# Nanobody design against a Sphingomonadales DUF4177 domain-containing protein

Target sequence: MSAGKEFLAWDYHFASEGHSVPSPEFLRTKLTEFYEQGWSLVSAVPYTERGQEGFTTGIMHYLDRVIRP

Starting nanobody, numbered sequentially: EVQLVESGGGLVQAGGSLRLSCVASGINLSLNQMAWYRQPPGNERDWVATIVAEITAYADSVKGRFTVSRDNAKNTLYLQMNSLEPEDTATYYCWDFVHRIWGQGTLVTVSS

Backbone model:
């Protein structure tokens, strides 16, 4: 069996989504949608924009999906 | 050279519809995260909608009225805007998260 993977980065920037803090319901909904399309979460890394020190301003999500022959 | 070019803006009455296009050249949109933003007169750019792979998300103010989609064969991102309101008046921009570039923008004016 030969299995390749494809990778994707999803940037959840809270303010862009109209959120001041991360929304658990939004995250659950979107991660479920990704899962239904075959994506798996590899890593989630919170980040802070310059000038917003002391606050998490987004979460970068790295996902992969198996490519079947 | 990487470019994003928006089009489809114009003057429309409240309740009307428009479809914006964002044509990419020099890059392949594929599954990459792309977004639409808008900048109302005298205000900052606000997020409107995001598409990444097959997944979409929308600002609360446009949910149910706007639909983001893409056509990979045409390397084009779309924004279908229905039930337009005067508050939707803005210059609309597309954004490519991978290459960190904006288009030039297309003006949408919604009259009451």
């Amino acid at each position: 069996m030969s299995a390749g993977k494809e990778f994707l980065a999803w940037d959840y920037h809270f303010a862009s989504e109209g959120h001041s803090v991360p929304s658990p319901e939004f995250l659950r909904t979107k991660l479920t949608e990704f899962y239904e399309q075959g994506w798996s979460l590899v890593s989630a890394v919170p980040y802070t924009e310059r000038g917003q020190e002391g606050f998490t301003t987004g979460i970068m999500h790295y996902l992969d999906r198996v490519i079947r022959p | 050279e990487v470019q994003l070019v928006e089009s489809g803006g114009g003057l429309v009455q409240a309740g009307g519809s428009l479809r914006l296009s964002c044509v990419a050249s020099g890059i392949n949109l594929s599954l990459n995260q792309m977004a639409w933003y808008r900048q109302p007169p005298g205000n900052e750019r606000d997020w409107v909608a995001t598409i990444v792979a097959e997944i979409t998300a929308y600002a609360d103010s446009v949910k149910g009225r706007f639909t983001v989609s893409r056509d990979n064969a045409k390397n084009t991102l779309y924004l279908q805007m229905n039930s337009l309101e005067p508050e939707d008046t803005a210059t609309y921009y597309c954004w490519d998260f991978v290459h960190r570039i904006w288009g030039q923008g297309t003006l949408v004016t919604v009259s009451s």

All structures and binding outcomes here are computed predictions, not measurements.

## 1. Glu54→Tyr and Ile55→Leu

In the binder's CDR2, Glu54 contacts target Gln37 and forms a salt bridge with Arg65, while Ile55 rests against target Glu33 and Phe34. Built from the starting sequence, this variant is the weaker predicted binder and is dropped. It has no reliable pose. Losing the salt bridge may matter, but the two changes cannot be separated.

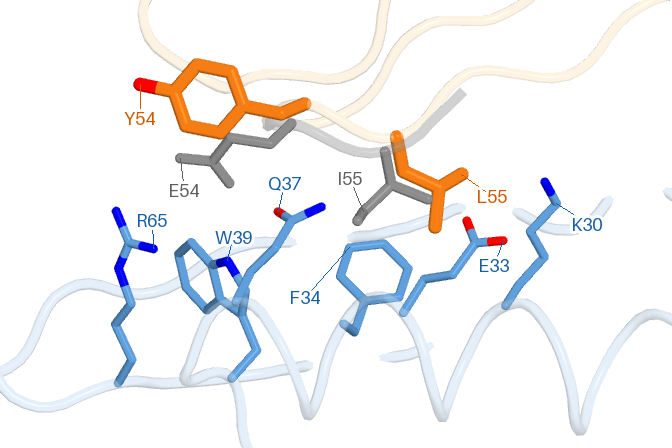
Glu54→Tyr and Ile55→Leu near target Phe34, Gln37 and Arg65, with old side chains gray, new ones orange and target residues blue. Throughout, dashed lines are the polar contacts of just the one model drawn; the text follows the consensus of the predictions, so the two can differ.

## 2. Ala57→Arg, Phe97→Tyr and Arg100→Ser

Binder Ala57 (CDR2) touches target Phe26. In CDR3, Phe97 lies against target Asp11, which Arg100 only grazes. Think of this set as a downgrade to predicted binding. Arg57 trades Phe26 for a salt bridge with target Glu17, Tyr97 hardly reaches Asp11, and Ser100 makes no lasting contact. The new charge pair apparently cannot repay these losses.

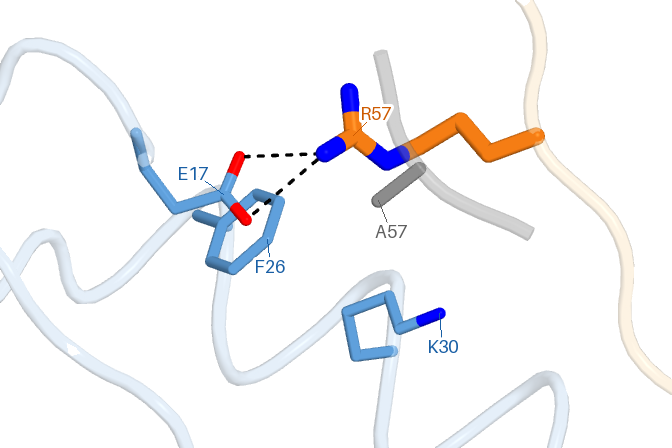
Ala57→Arg with target Glu17, Phe26 and Lys30.

## 3. Leu31→Glu, Ile55→Asp and Arg100→Asn

Binder Leu31 (CDR1) meets target Trp39, Ile55 meets Glu33 and Phe34, and Arg100 brushes Asp11. Swap in these changes and the modelled binder ends up far weaker, without a dependable pose. Placing carboxylates against aromatic rings, one also beside acidic Glu33, is a plausible cause.

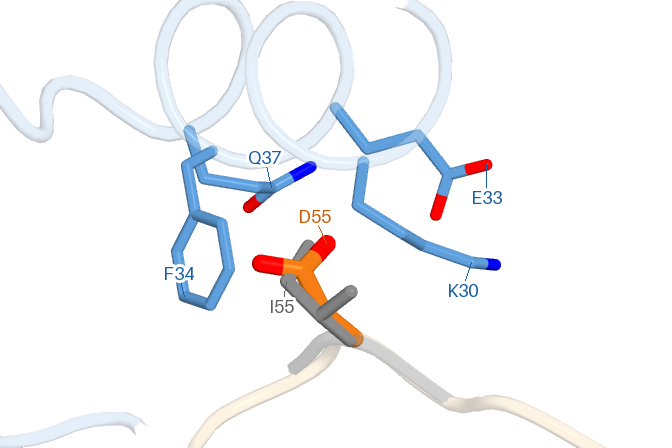
Ile55→Asp, overlaid on the parent's pose, near target Glu33 and Phe34.

## 4. Met34→Leu and Phe97→Gln

Binder Met34 (CDR1) has no regular target contact, and Phe97 leans on target Asp11. Consider this pair, which tends to improve predicted binding and so becomes the parent sequence. Gln97 keeps the Asp11 contact and adds a hydrogen bond, which a phenyl ring cannot donate. Leu34 stays off the interface, though it may contribute indirectly.

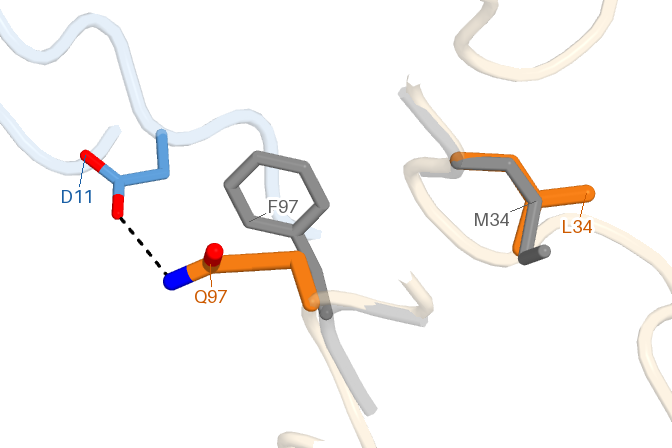
Phe97→Gln and Met34→Leu with target Asp11.

## 5. Ala57→Met

Binder Ala57 offers only a methyl group to target Phe26. The Met variant is predicted to bind more strongly than the parent sequence and replaces it. Met57 reaches target Trp10 and Lys30 as well as Phe26. Its long, flexible, nonpolar chain probably fills space that alanine leaves empty.

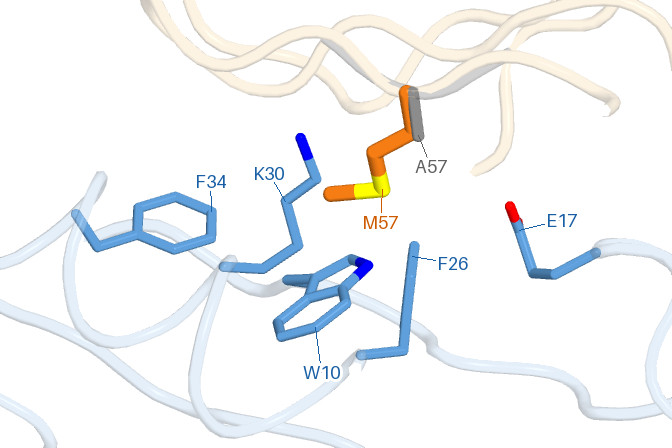
Ala57→Met among target Trp10, Phe26 and Lys30.

## 6. Gln33→Arg

Binder Gln33 (CDR1) sits against target Asp11 and hydrogen-bonds to its backbone. The change is a large downgrade to predicted binding, and no trustworthy pose emerges. Although arginine looks attractive near an aspartate, it may be too long to preserve the backbone bond.

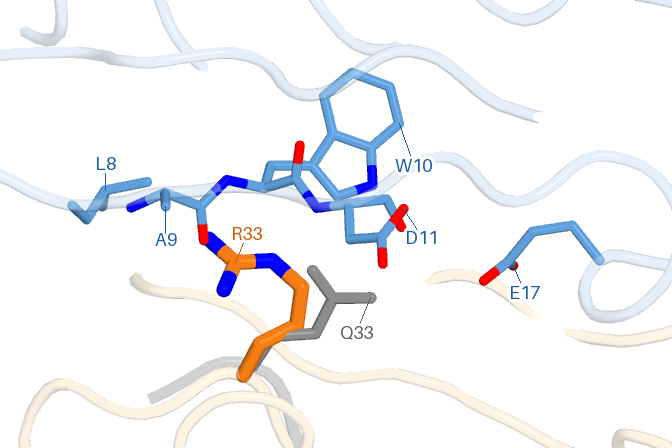
Gln33→Arg, overlaid on the parent's pose, near target Trp10 and Asp11.

## 7. Ile55→Val

In the parent sequence, binder Ile55 touches target Glu33, Phe34 and Gln37. With valine swapped in, the nanobody is expected to bind about as well, and the parent stays. Val55 loses Gln37 but keeps the other two, suggesting that a smaller branched hydrophobe suffices.

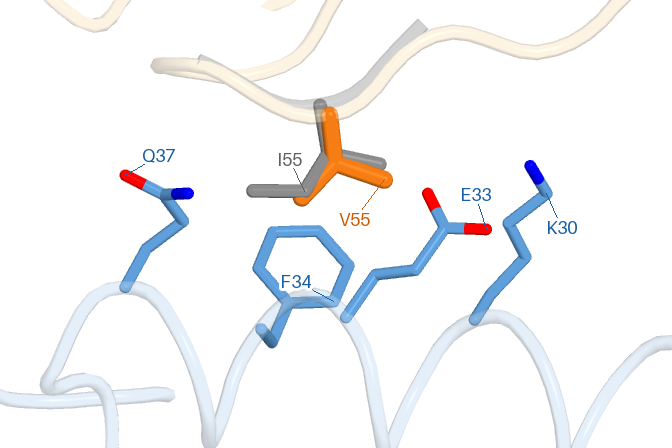
Ile55→Val beside target Glu33, Phe34 and Gln37.

## 8. Ile55→Asn

The same binder isoleucine, against target Glu33, Phe34 and Gln37, now becomes a polar amide. This tends to worsen predicted binding. Asn55 retains Phe34 and hydrogen-bonds to Gln37 but loses Glu33. Since valine is tolerated, nonpolar contact seems worth more here than the added bond.

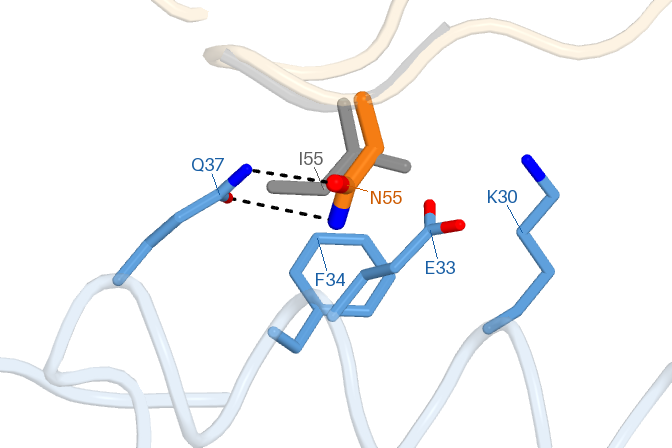
Ile55→Asn beside target Glu33, Phe34 and Gln37.

## 9. Val52→Ala, Ile55→Val and Thr56→Ile

In CDR2, binder Val52 nestles among target Leu8, Trp10 and Phe34, Ile55 adjoins Glu33, Phe34 and Gln37, and the Thr56 backbone hydrogen-bonds to target Lys30. This variant is a far weaker predicted binder than its parent, with an uncertain pose. Val55 is tolerated alone, so suspicion falls on the reduced hydrophobic bulk at 52, the change at 56, or both.

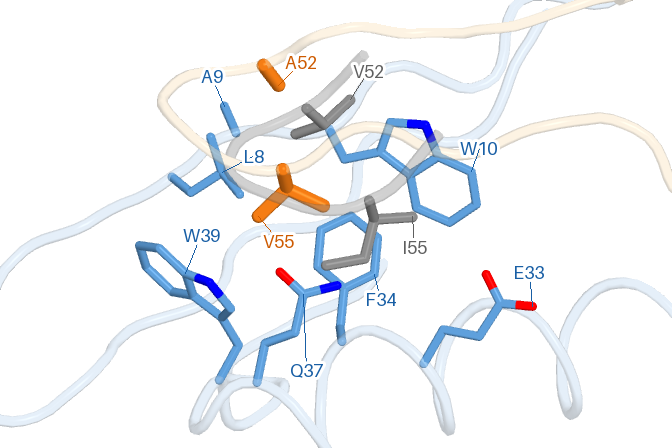
Val52→Ala and Ile55→Val near target Leu8, Trp10 and Phe34.

## 10. Leu31→Ser, Met57→Ala and Gln97→Phe

Binder Leu31 contacts target Trp39, Met57 spans Trp10, Phe26 and Lys30, and Gln97 hydrogen-bonds to Asp11. Together the changes are a major downgrade in the prediction. Ser31 merely skims target Leu8, Ala57 keeps only Phe26, and Phe97 touches Asp11 without the bond. Binder Ala53 gains Leu8, while Ile55 loses Gln37. Undoing two earlier changes and removing the Trp39 contact probably add up.

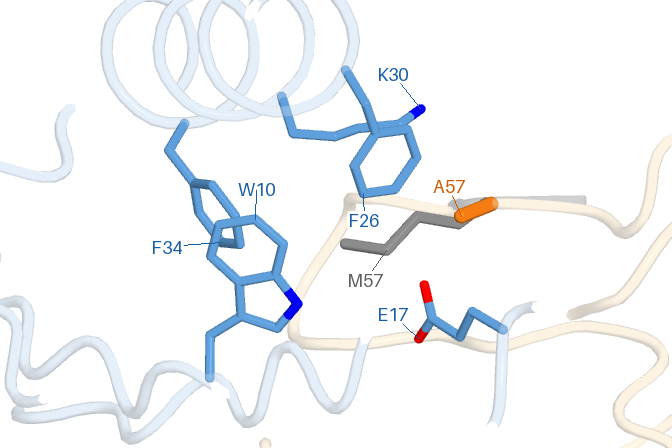
Met57→Ala with target Trp10, Phe26 and Lys30.

## 11. Glu54→Arg and Arg100→Asn

Binder Glu54 touches target Gln37, hydrogen-bonds to Trp39 and pairs with Arg65, whereas Arg100 now has no persistent partner. Make both swaps and the binder ends up much weaker in the model. Arg54 only brushes Gln37, and Asn100 remains unengaged. The pose moves, costing binder Ile55 its Gln37 contact and Gln97 its bond to Asp11. Charge reversal beside Arg65 is the likeliest cause.

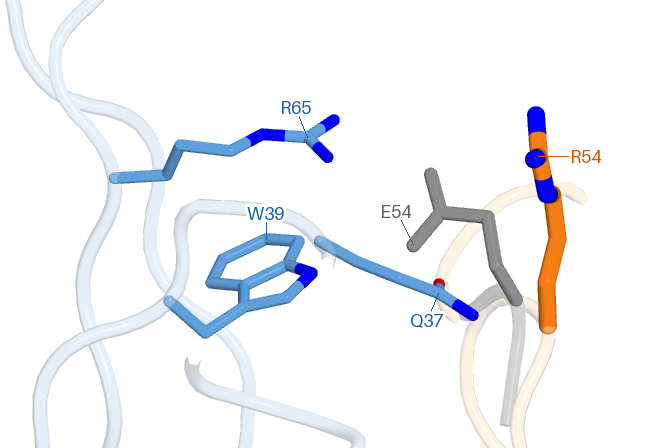
Glu54→Arg near target Gln37, Trp39 and Arg65.

## 12. Arg100→Tyr

Binder Arg100 in CDR3 holds no stable contact with the target. Consider tyrosine here, which tends to leave predicted binding alone, so the parent is kept. Tyr100 finds no partner either, suggesting that this position contributes little.

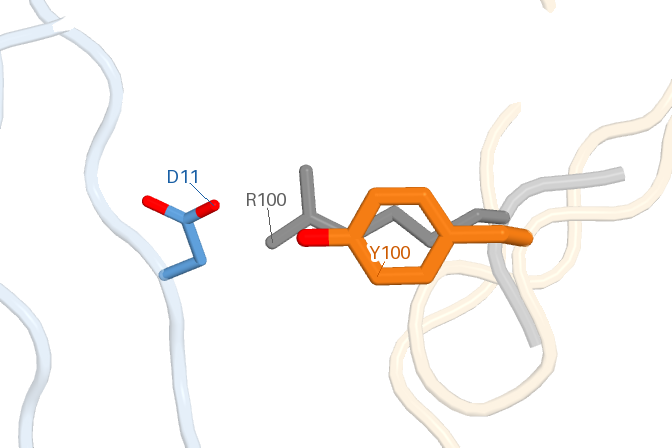
Arg100→Tyr with target Asp11.

## 13. Val52→Ile, Ile55→Val and Met57→Glu

Binder Val52 contacts target Leu8, Trp10 and Phe34; Ile55 contacts Glu33, Phe34 and Gln37; and Met57 contacts Trp10, Phe26 and Lys30. Compared with its parent, this variant is the weaker predicted binder. Ile52 keeps the same partners, and Val55 again loses Gln37. Glu57 forms a salt bridge with Lys30 and retains Phe26 but gives up Trp10, while binder framework Trp47 leaves target Glu17. Charge may be a poor substitute for methionine's packing, though Ile52 could share the blame.

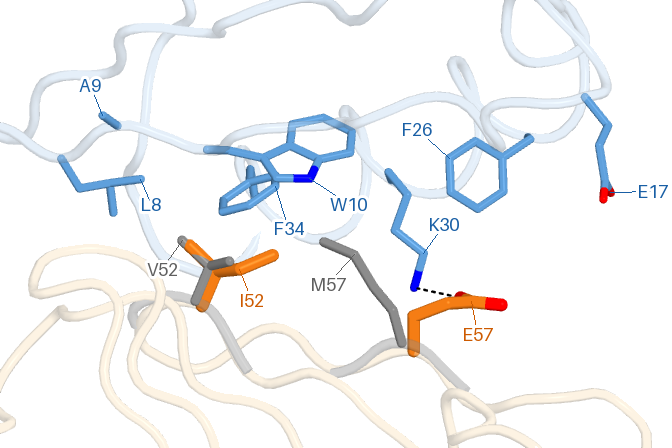
Val52→Ile and Met57→Glu near target Leu8, Trp10, Phe26, Lys30 and Phe34.

## 14. Thr56→Ile

Binder Thr56 hydrogen-bonds through its backbone to target Lys30. Think of this change as a severe downgrade to computed binding. Ile56 makes no lasting contact, and the nanobody repositions. Binder Tyr37 and Arg45 pick up target His13 and Ala15, respectively, while Leu31 loses Trp39 and Gln33 loses Asp11.

The contacts do not explain why a side-chain change breaks a backbone bond, but threonine may help shape CDR2. This change could also account for much of the loss in variant 9.

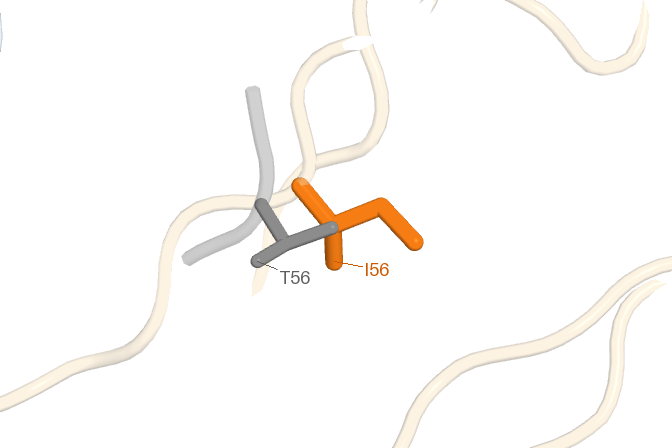
Thr56→Ile, with no target residue close enough to draw.

## 15. Thr50→Lys and Ile55→Trp

Binder Thr50 (CDR2) lightly touches target Glu17, and Ile55 lies along Glu33, Phe34 and Gln37. Swap in these larger residues and predicted binding ends up far weaker. Lys50 forms a salt bridge with Glu17, Trp55 meets target Lys30 and Phe34, and binder Arg100 pairs with Asp11 in a displaced pose. However, binder Leu31, Trp47 and Glu54 lose target Trp39, Glu17 and Gln37, respectively. The extra bulk probably disrupts the overall fit.

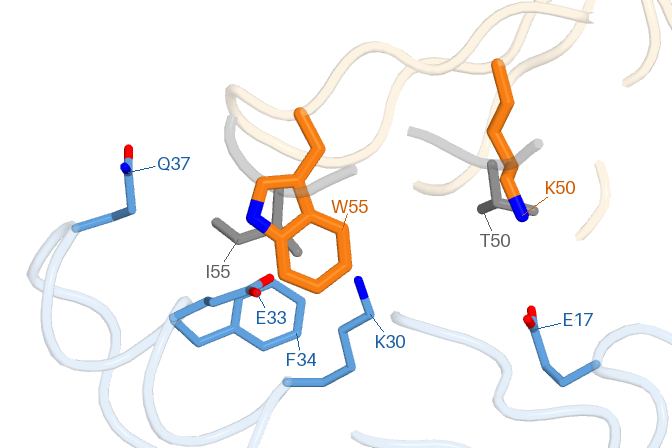
Thr50→Lys and Ile55→Trp near target Glu17, Lys30 and Phe34.

## 16. Ala53→Val

Binder Ala53 (CDR2) rests against target Trp39. Valine here tends to worsen modelled binding. Val53 keeps Trp39 and adds target Leu8, but neighbouring binder Glu54 loses its hydrogen bond to Trp39. The branched side chain may crowd that arrangement.

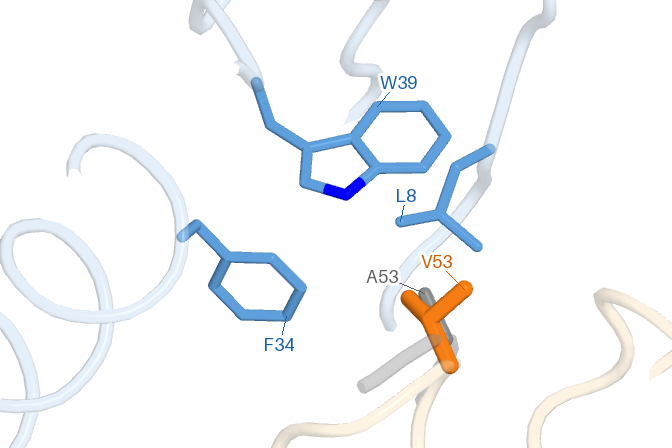
Ala53→Val with target Leu8, Phe34 and Trp39.

## 17. Ser30→Arg, Val98→Asn and His99→Asn

Binder Ser30 (CDR1), Val98 and His99 (both CDR3) have no consistent target contacts. This variant is the stronger predicted binder and becomes the parent sequence. Arg30 forms a salt bridge with target Glu6, despite also approaching the positively charged Arg65. Neither asparagine engages the target, so the bridge is the most plausible explanation, although it is not tested alone.

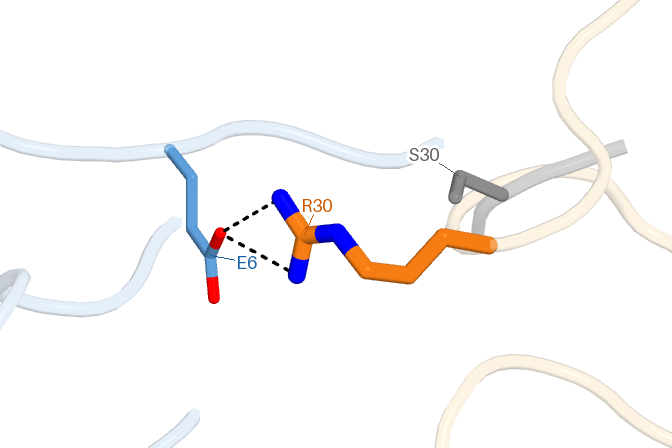
Ser30→Arg with target Glu6.

## 18. Leu31→Tyr and Ala53→Ile

Binder Leu31 now touches target Glu6, Leu8 and Trp39, and Ala53 also meets Trp39. The pair amounts to a downgrade in predicted binding. Tyr31 contacts and hydrogen-bonds to Glu6 but leaves Leu8 and Trp39, both of which Ile53 touches. Binder Arg30 loses its Glu6 bridge, Glu54 its Trp39 bond, and Ile55 its Gln37 contact. As with Val53, larger side chains seem to displace useful neighbouring interactions.

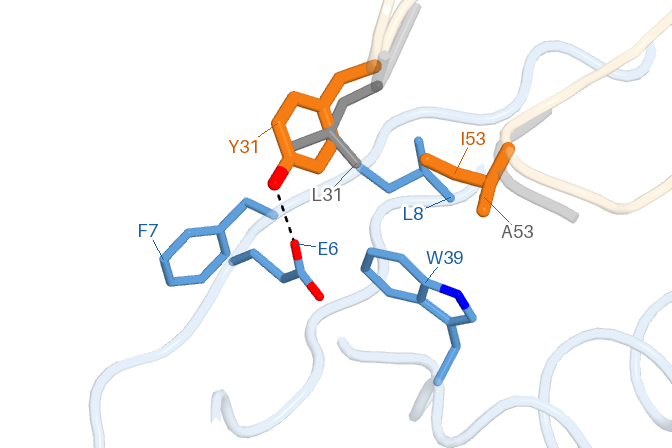
Leu31→Tyr and Ala53→Ile near target Glu6, Leu8 and Trp39.

## Final design

Variant 17 is the best overall, carrying Ser30→Arg, Met34→Leu, Ala57→Met, Phe97→Gln, Val98→Asn and His99→Asn. It has a confidently modelled interface and is predicted to bind far better than the starting nanobody.

Final sequence: EVQLVESGGGLVQAGGSLRLSCVASGINLRLNQLAWYRQPPGNERDWVATIVAEITMYADSVKGRFTVSRDNAKNTLYLQMNSLEPEDTATYYCWDQNNRIWGQGTLVTVSS

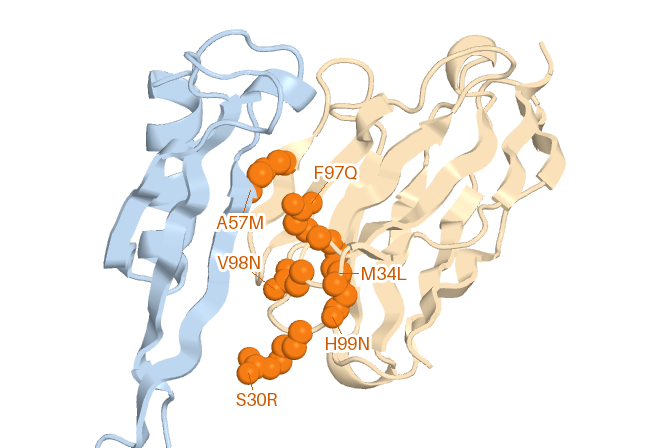
The final complex, with the target pale blue, the binder pale orange and side chains that differ from the start as orange spheres.

## What this target wants from a binder

The predictions favor nonpolar side chains of well-matched size on the target's hydrophobic patch. Binder Val52 sits among target Leu8, Trp10 and Phe34, with Leu31 and a small Ala53 against Trp39. Position 55 suits isoleucine or valine beside Phe34, and methionine at 57 has the reach for Trp10, Phe26 and Lys30.

Around this patch, the models favor specific polar partners: binder Glu54 for target Arg65 and Trp39, Gln33 and probably Gln97 for Asp11, and probably Arg30 for Glu6. Thr56, whose backbone bonds to target Lys30, is best retained, while position 100 appears tolerant.

The predictions argue against arginine at binder position 33, isoleucine at 56, extra bulk at 53 and a polar residue at 55. Variants with several changes also caution against positive charge at 54, charge at 57 and replacing Leu31. A new salt bridge or hydrogen bond appears to help only when the existing packing and pose survive.